# Designing a minibinder for a Snuella DUF6438 protein

The surface this binder covers is a set of β-strands and neighbouring loops on a DUF6438 domain-containing protein from Snuella. It mixes hydrophobic side chains with charged ones, many of them lysines. The starting minibinder has 63 residues, with three helices and a short strand.

Target sequence, possibly one domain of the protein: MNLASYFKNNHKELPKLSEAFIKLSKGKSLNGCPVFDLWLFENGHVIYHGIDNVEKTGTYNGSVPQETIEKLKTCLNSIKPEDIGEAKGRDKALSILKTPNKKIVFQASKTKRSLYEINKVLEYIAENI

Starting binder sequence: QLSAADVREALEYYRKGGPKEEGEEVYISPEAVDREEAELEQAKKDPKALRDYLRDFKRLYLQ

Backbone model:
């Protein structure tokens, strides 16, 4: 399989999920942090898929107010490279934020400013869905 | 089906700056790549651990 085709087709999910403007994925960690995928749509729809170390496993649907969507859009447009921080230490999971034009791999505890805020909002949504 | 060799190639691609797709920005630190390489080598020691790692890598980086 051509490796370049893997990266060119990084959004080969079900058609409905490819329409999300934000996807947050949490990886495994030695400290047992929650493992899940979260898709957020511009109309406020949320799809959550809990995988491990979560109270809710499996797929759940929800919604958020448009104010939350607008806040997230503002934060996304304000991300700077220095907000990402270092990915040192193995005690916390790596997280991946995907948008139509960004893929950011980060460690949540090392983020700053806009990226920190995005992660906290999305984690709150996942925890309360 | 994703293999350990596929993952190693993907990690080298990220280390060299990742994909330059139209309008897409990719941010992954060398430390994150190093961490994934270490996780792959550890997972290779046990067939079940390797299968789980490859599934997780696909979910995180390729889906």
């Amino acid at each position: 399989m051509n490796l370049a085709s893997y990266f060119k087709n990084n959004h080969k999910e079900l058609p409905k999920l490819s329409e999300a403007f934000i996807k947050l994925s949490k990886g495994k960690s030695l400290n047992g942090c929650p493992v899940f995928d979260l898709w957020l749509f511009e109309n406020g729809h949320v799809i959550y898929h809990g995988i491990d170390n979560v109270e809710k496993t499996g797929t759940y649907n929800g919604s958020v107010p448009q104010e939350t969507i607008e806040k997230l859009k503002t934060c996304l447009n304000s991300i700077k490279p220095e907000d990402i921080g270092e990915a040192k230490g193995r005690d916390k999971a790596l997280s991946i934020l995907k948008t139509p034009n960004k893929k950011i791999v980060f460690q949540a505890s090392k983020t700053k400013r806009s990226l920190y805020e995005i992660n906290k909002v999305l984690e709150y949504i996942a925890e309360n869905i | 089906q994703l293999s350990a060799a596929d993952v190693r190639e993907a990690l080298e691609y990220y280390r060299k700056g990742g994909p330059k797709e139209e309008g897409e920005e990719v941010y992954i630190s060398p430390e994150a790549v190093d961490r994934e390489e270490a996780e792959l080598e550890q997972a290779k020691k046990d067939p079940k651990a390797l299968r789980d790692y490859l599934r997780d890598f696909k979910r995180l980086y390729l889906q």

All structures and binding outcomes here are computed, and none has been measured. Each variant is made from the running best, initially the starting design, and compared with it. Replacements are always in the binder, and the residues they contact belong to the target.

## Glu25Tyr/Glu36Lys

Binder Glu25, in the strand, pairs its backbone with target Asn101 and Lys103 and forms a salt bridge with Lys102. Glu36, in helix 2, grazes Leu94. What happens with tyrosine and lysine in their places?

Result: The variant scores below the starting design. Tyr25 keeps the backbone pairing and lies against Lys102 and Ile104, while Lys36 rests on Leu94. Losing a salt bridge and adding positive charge may both be costly on this lysine-rich surface.

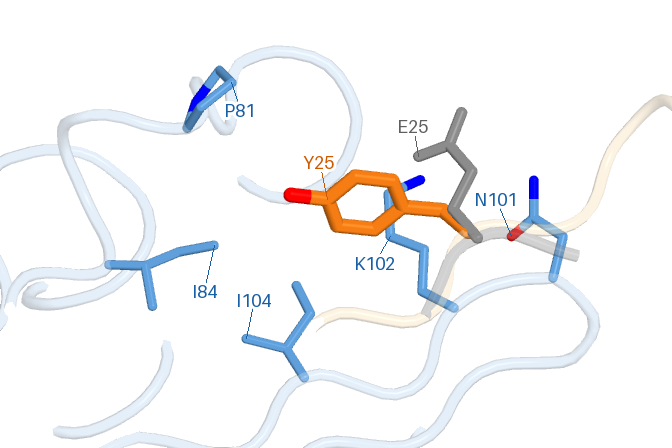
Glu25Tyr near target Lys102 and Ile104, with the old side chain gray, the new one orange and target residues blue. These views use one predicted model apiece and draw its polar contacts as dashes; a bond that most other predictions lack is treated as absent in the text.

## Leu2Lys/Tyr27Arg

Binder Leu2 contacts target Tyr6. Tyr27, in the strand, lies against Ile84 and Ile104 and pairs its backbone with Lys103 and Val105. How do two basic residues fare here?

Result: This pair scores far below the running best, and the binder cannot be placed reliably. Charged side chains are probably poor substitutes in these hydrophobic contacts.

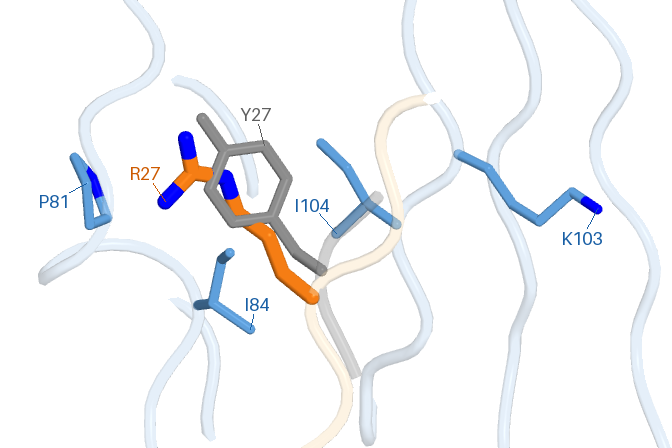
Tyr27Arg overlaid near target Pro81, Ile84 and Ile104.

## Glu21Pro/Gly23Gln

Binder loop residues Glu21 and Gly23 only brush target Lys8 and Asn101, respectively. What follows from proline and glutamine here?

Result: The variant scores below the running best. Neither new residue holds a contact, and binder Arg59 and Gln63 each lose a hydrogen bond, though Leu60 gains one. A stiffer loop may seat the binder less well.

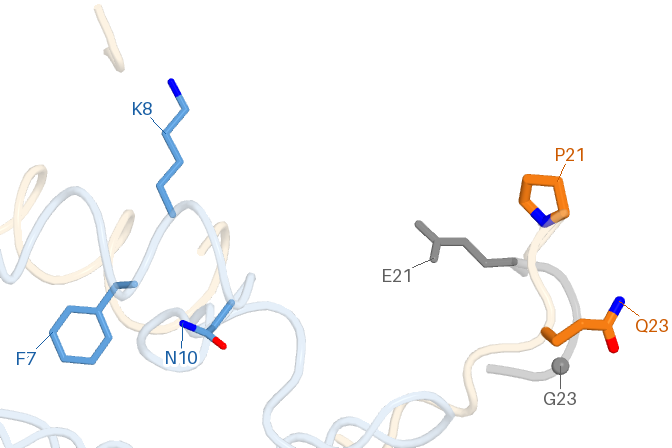
Glu21Pro/Gly23Gln near target Phe7, Lys8 and Asn10.

## Glu24Gln/Leu62Phe

Binder Glu24, just before the strand, grazes target Asn101, and Leu62 in helix 3 contacts Tyr6. What is the effect of removing one charge and adding a ring?

Result: Scoring above the starting design, this variant becomes the running best, and both replacements carry forward. Gln24 still only grazes Asn101 and Phe62 has no lasting target contact, so the contacts do not explain the gain.

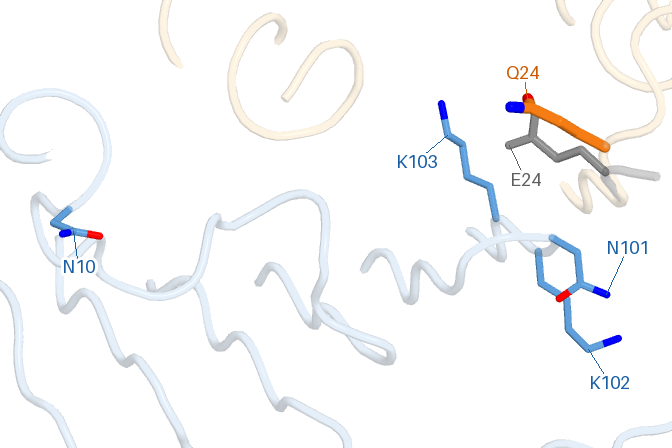
Glu24Gln near target Asn101, Lys102 and Lys103.

## Ala32Ser/Ala38Leu

In binder helix 2, Ala32 lightly touches target Ala87, Leu94 and Val105, while Ala38 has no regular partner. Do serine and leucine make a difference?

Result: The variant scores level with the running best and is not kept. Ser32 brushes Leu94 and Val105, and Leu38 stays clear of the target. Both probably contribute too little contact to matter.

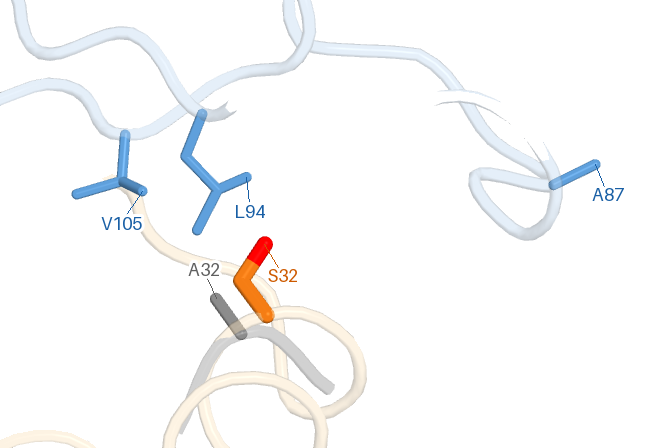
Ala32Ser near target Ala87, Leu94 and Val105.

## Leu60Arg/Tyr61Arg

In binder helix 3, Leu60 sits against target Ser25, Gly27 and Ile96. Tyr61 also contacts Ile96 and makes a backbone hydrogen bond to Lys103. What do two arginines do?

Result: The variant scores far below the running best. The binder adopts a different pose, with neither arginine holding the target. The patch around Ile96, flanked by lysines, probably suits hydrophobic groups much better than positive ones.

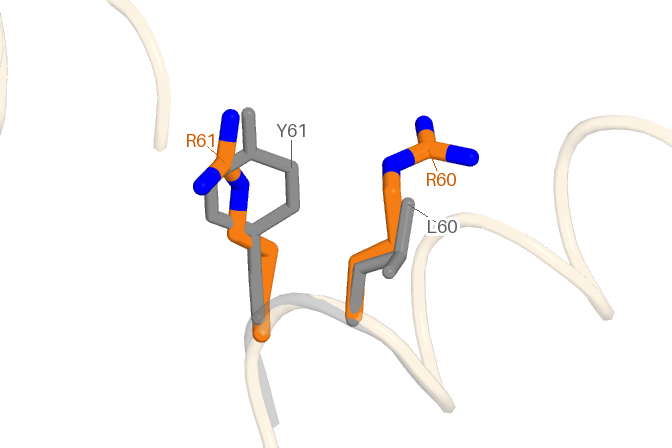
Leu60Arg/Tyr61Arg in an overlay, with no target residues drawn.

## Ala32Ile/Arg35Val

Binder Ala32 sits just within reach of target Ala87, Leu94 and Val105. Arg35 hydrogen-bonds to the backbone of Gly89 and Lys92 and contacts Arg90 and Leu94. How do two branched hydrophobic residues compare?

Result: They score about the same as the running best, which stays. Ile32 packs against all three neighbours, whereas Val35 merely skims Gly89 and Arg90. Better packing may offset the lost hydrogen bonds.

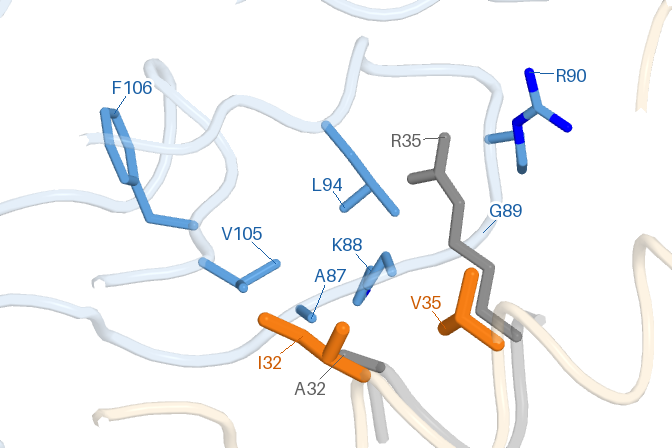
Ala32Ile/Arg35Val near target Ala87, Gly89, Arg90, Leu94 and Val105.

## Glu31Tyr/Arg59Gln

Binder Glu31, in helix 2, rests on target Lys88. Arg59, in helix 3, forms a salt bridge with Asp37, contacts Ile51 and hydrogen-bonds to the Lys26 backbone. What happens when both become neutral?

Result: The variant scores far below the running best, with no dependable pose. Glutamine is shorter than arginine and cannot form the salt bridge, a likely cause, although Tyr31 may contribute.

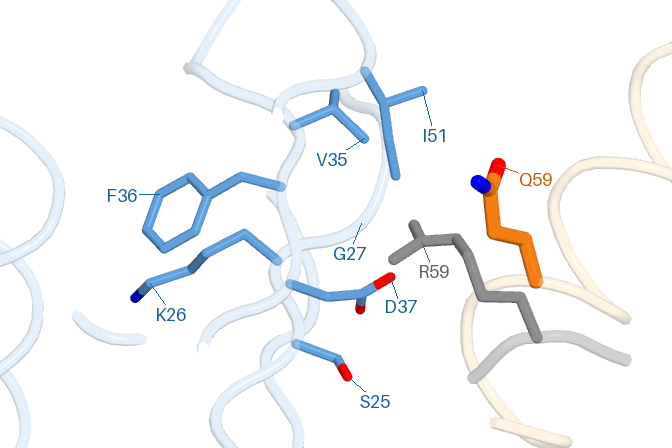
Arg59Gln near target Lys26, Asp37 and Ile51.

## Glu31Asp/Glu39Gln

Binder Glu31 contacts target Lys88, and Glu39, further along helix 2, grazes Arg90. What comes of shortening one acid and neutralizing the other?

Result: The pair scores on a par with the running best and is set aside. Asp31 contacts Ala87 and Lys88 but approaches the like-charged Glu86, and Gln39 loses touch with Arg90. This edge of the interface appears tolerant of conservative changes.

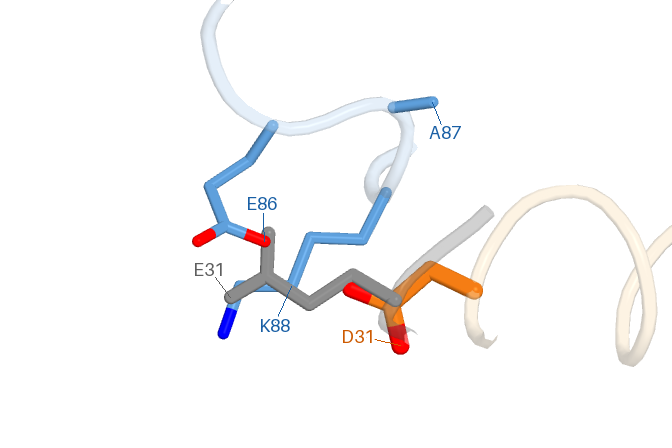
Glu31Asp near target Glu86, Ala87 and Lys88.

## Glu25Tyr/Tyr27Trp

Both binder positions pair with the target through their backbones. Glu25 also forms a salt bridge with target Lys102, and Tyr27 contacts Ile84 and Ile104. How does the strand fare with larger side chains?

Result: This variant scores above the running best and takes its place, carrying both replacements forward. Backbone pairing holds, Tyr25 lies along Lys102, and Trp27 spreads over Ile79, Lys80, Pro81, Lys102 and Ile104. Binder Gln24 also gains a hydrogen bond to the Pro100 backbone. The broad indole ring plausibly covers more nonpolar surface, including lysine's hydrocarbon stem, but its effect is not isolated from that of Tyr25.

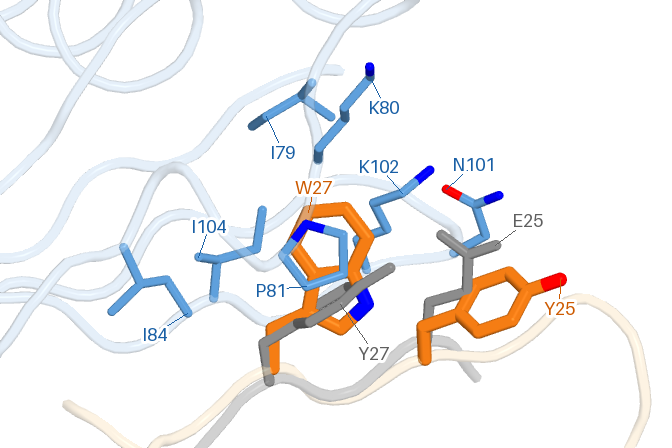
Glu25Tyr/Tyr27Trp near target Ile79, Lys80, Pro81, Lys102 and Ile104.

## Tyr61His/Phe62Tyr

Binder Tyr61 contacts target Ile96 and makes a backbone hydrogen bond to Lys103, while Phe62 brushes Lys98. What do more polar rings do?

Result: The variant scores below the running best. His61 keeps both contacts and Tyr62 holds none, while binder Gln24 and Leu60 lose hydrogen bonds. The smaller histidine may cover Ile96 less effectively.

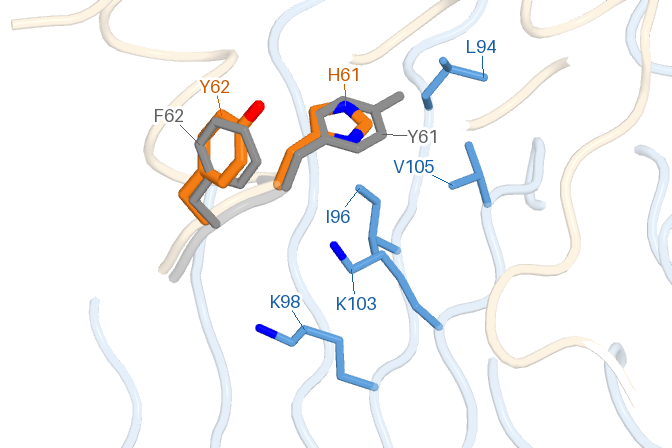
Tyr61His/Phe62Tyr near target Ile96, Lys98 and Lys103.

## Glu36Met/Arg59Asp

Binder Glu36 now rests on target Leu94. Arg59 engages Asp37, Ile51 and the backbone of Lys26 and Phe36. How do methionine and aspartate compare?

Result: No reliable pose emerges, and the variant scores far below the running best. Asp59 would face Asp37 with the same charge, making it the likelier cause.

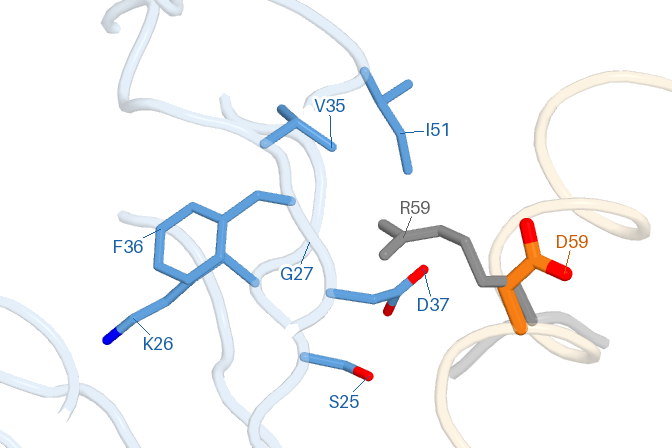
Arg59Asp overlaid near target Lys26, Phe36, Asp37 and Ile51.

## Val26Ile/Trp27Tyr

Binder Val26, in the strand, skims target Lys103, while Trp27 spans Ile79, Lys80, Pro81, Lys102 and Ile104. What happens with isoleucine at 26 and tyrosine back at 27?

Result: The variant scores far below the running best. Ile26 packs against Lys103 and the backbone pairing survives, but the Tyr27 ring contacts only Ile84. Since Tyr25 remains, this suggests that tryptophan's coverage matters, though Ile26 could share responsibility.

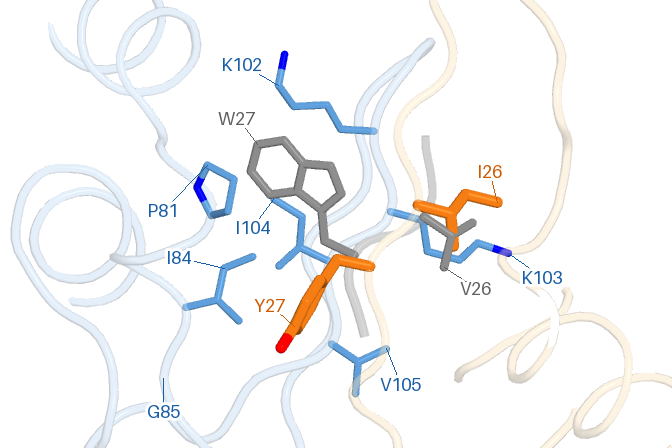
Val26Ile/Trp27Tyr near target Pro81, Ile84, Lys103 and Ile104.

## Tyr25Trp/Arg59Met

Binder Tyr25 lies along target Lys102, and Arg59 contacts Asp37, Ile51 and nearby backbone. What follows from tryptophan and methionine here?

Result: The pair scores far below the running best, leaving the binder's position uncertain. Methionine offers length but no charge or hydrogen-bond donors, which may explain the drop. Trp25 cannot be judged separately.

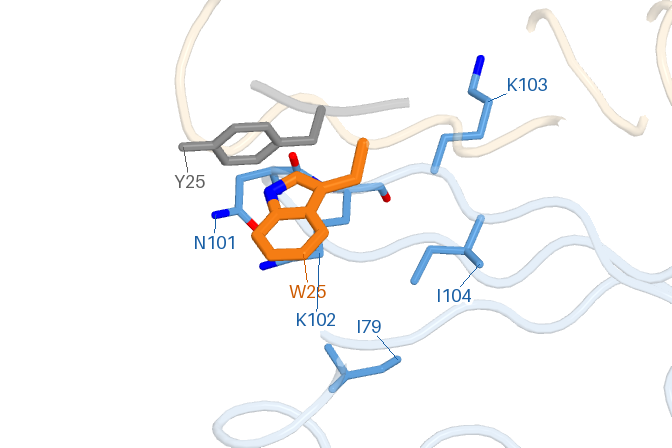
Tyr25Trp overlaid near target Asn101, Lys102 and Ile104.

## Glu31Met/Leu60Glu

Binder Glu31 now only grazes target Ala87. Leu60 contacts Ser25, Gly27 and Ile96 and makes a backbone hydrogen bond to Lys98. What if an acid leaves position 31 and appears at 60?

Result: The variant scores far below the running best, despite Met31 packing against Ala87 and a new salt bridge from binder Asp56 to target Lys28. Glu60 keeps the hydrogen bond but loses leucine's packing. Together with the arginine variant, this suggests that neither charge suits position 60.

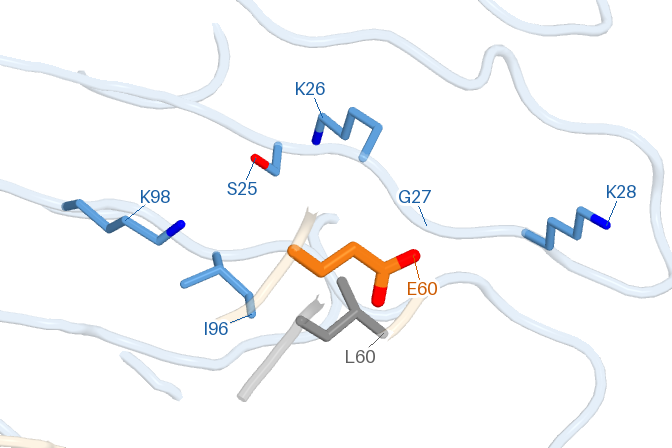
Leu60Glu near target Ser25, Gly27, Ile96 and Lys98.

## Trp27Ile/Ala38Leu

Binder Trp27 covers the patch around target Pro81 and Ile104, and Ala38 brushes Arg90. How do isoleucine and leucine perform?

Result: They score far below the running best. Ile27 preserves the backbone pairing, but its side chain reaches only Ile104, and Leu38 still just brushes Arg90. Leu38 appeared in an earlier variant that scored level, so the lost ring is the probable cause.

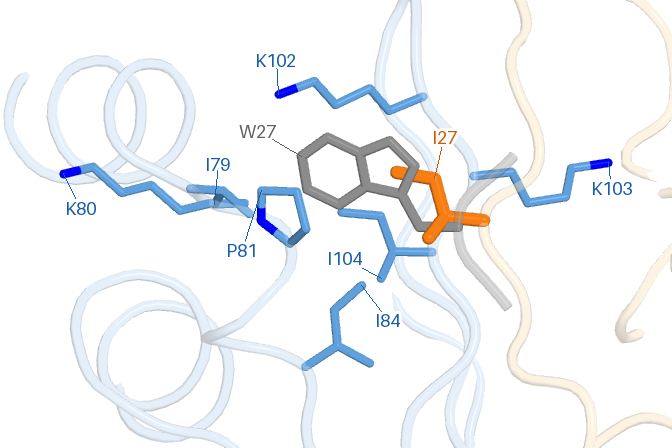
Trp27Ile near target Ile79, Lys80, Pro81 and Ile104.

## Gln24Pro/Glu36Ala

Binder Gln24 hydrogen-bonds to the backbone of target Pro100 and contacts Asn101, while Glu36 rests on Leu94. What is the effect of proline and alanine?

Result: The variant scores far below the running best. Neither new residue keeps a target contact, and binder Tyr25 no longer packs against Lys102. Proline may distort the entry to the strand, and alanine is probably too short to reach Leu94.

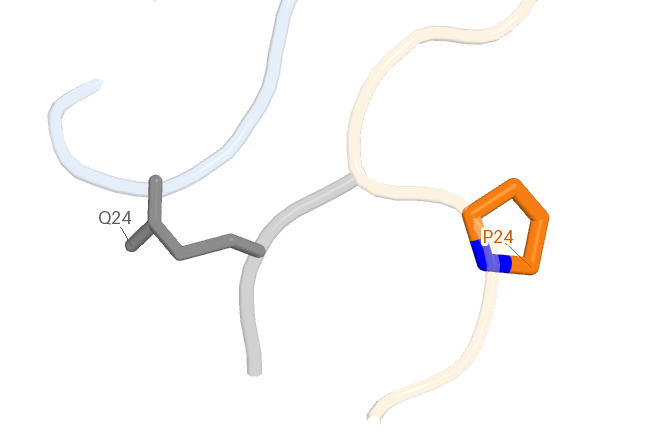
Gln24Pro in an overlay, with no target residues drawn.

## Gln42Asn/Arg59Ile

Binder Gln42, in helix 2, grazes target Arg90. Arg59 forms its salt bridge with Asp37 beside Ile51 and hydrogen-bonds to nearby backbone. What do asparagine and isoleucine do here?

Result: The variant scores far below the running best and has no trustworthy pose. Gln42 contributes little contact, so the loss of arginine's polar interactions is the likelier explanation.

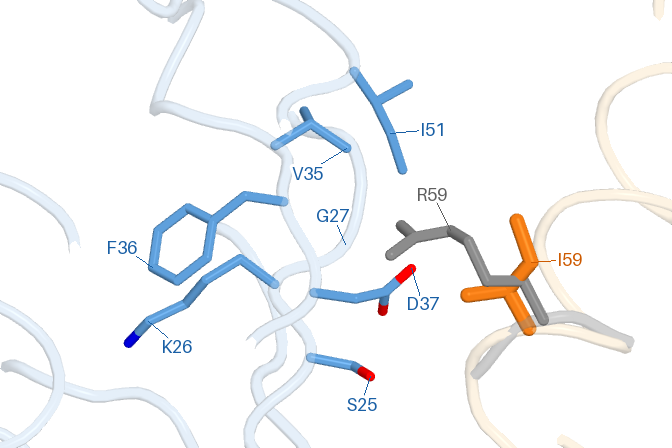
Arg59Ile overlaid near target Lys26, Phe36, Asp37 and Ile51.

## The final design

The overall best carries Glu24Gln/Glu25Tyr/Tyr27Trp/Leu62Phe. It scores far above the starting design, and its interface is predicted with confidence.

Final binder sequence: QLSAADVREALEYYRKGGPKEEGQYVWISPEAVDREEAELEQAKKDPKALRDYLRDFKRLYFQ

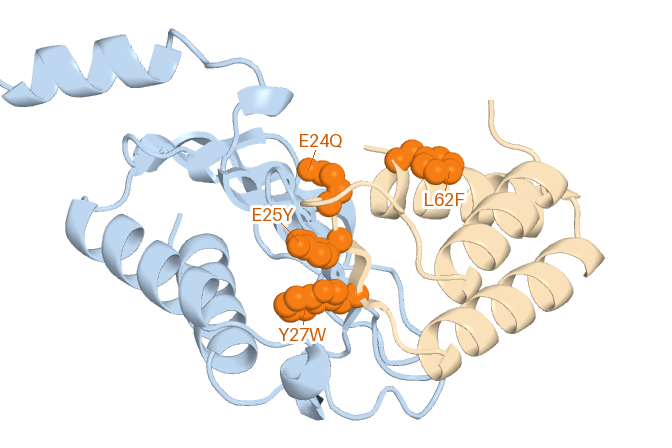
The final complex, with the target pale blue, the binder pale orange and side chains that differ from the start as orange spheres.

## What this target wants from a binder

The predictions favor a binder strand whose positions 25 and 27 pair with the backbone of target Asn101, Lys103 and Val105. Position 27 appears to need a large aromatic, with tryptophan covering Ile79, Lys80, Pro81, Lys102 and Ile104. Tyrosine at 25 is favored in company with that tryptophan, and glutamine at 24 adds a hydrogen bond to Pro100.

In helix 3, the predictions favor arginine at 59, facing target Asp37. Every variant that replaces it loses a reliable pose, although each also carries a second replacement. Leucine at 60 and tyrosine at 61 supply hydrophobic cover for target Ile96. Helix 2 is more forgiving, accepting some changes at 31, 32, 35, 38 and 39.

For predicted binding, avoid removing Arg59, shrinking or charging position 27, and placing charges at 60 or 61. Prolines in the loop before the binder strand also appear only in variants that score below the running best.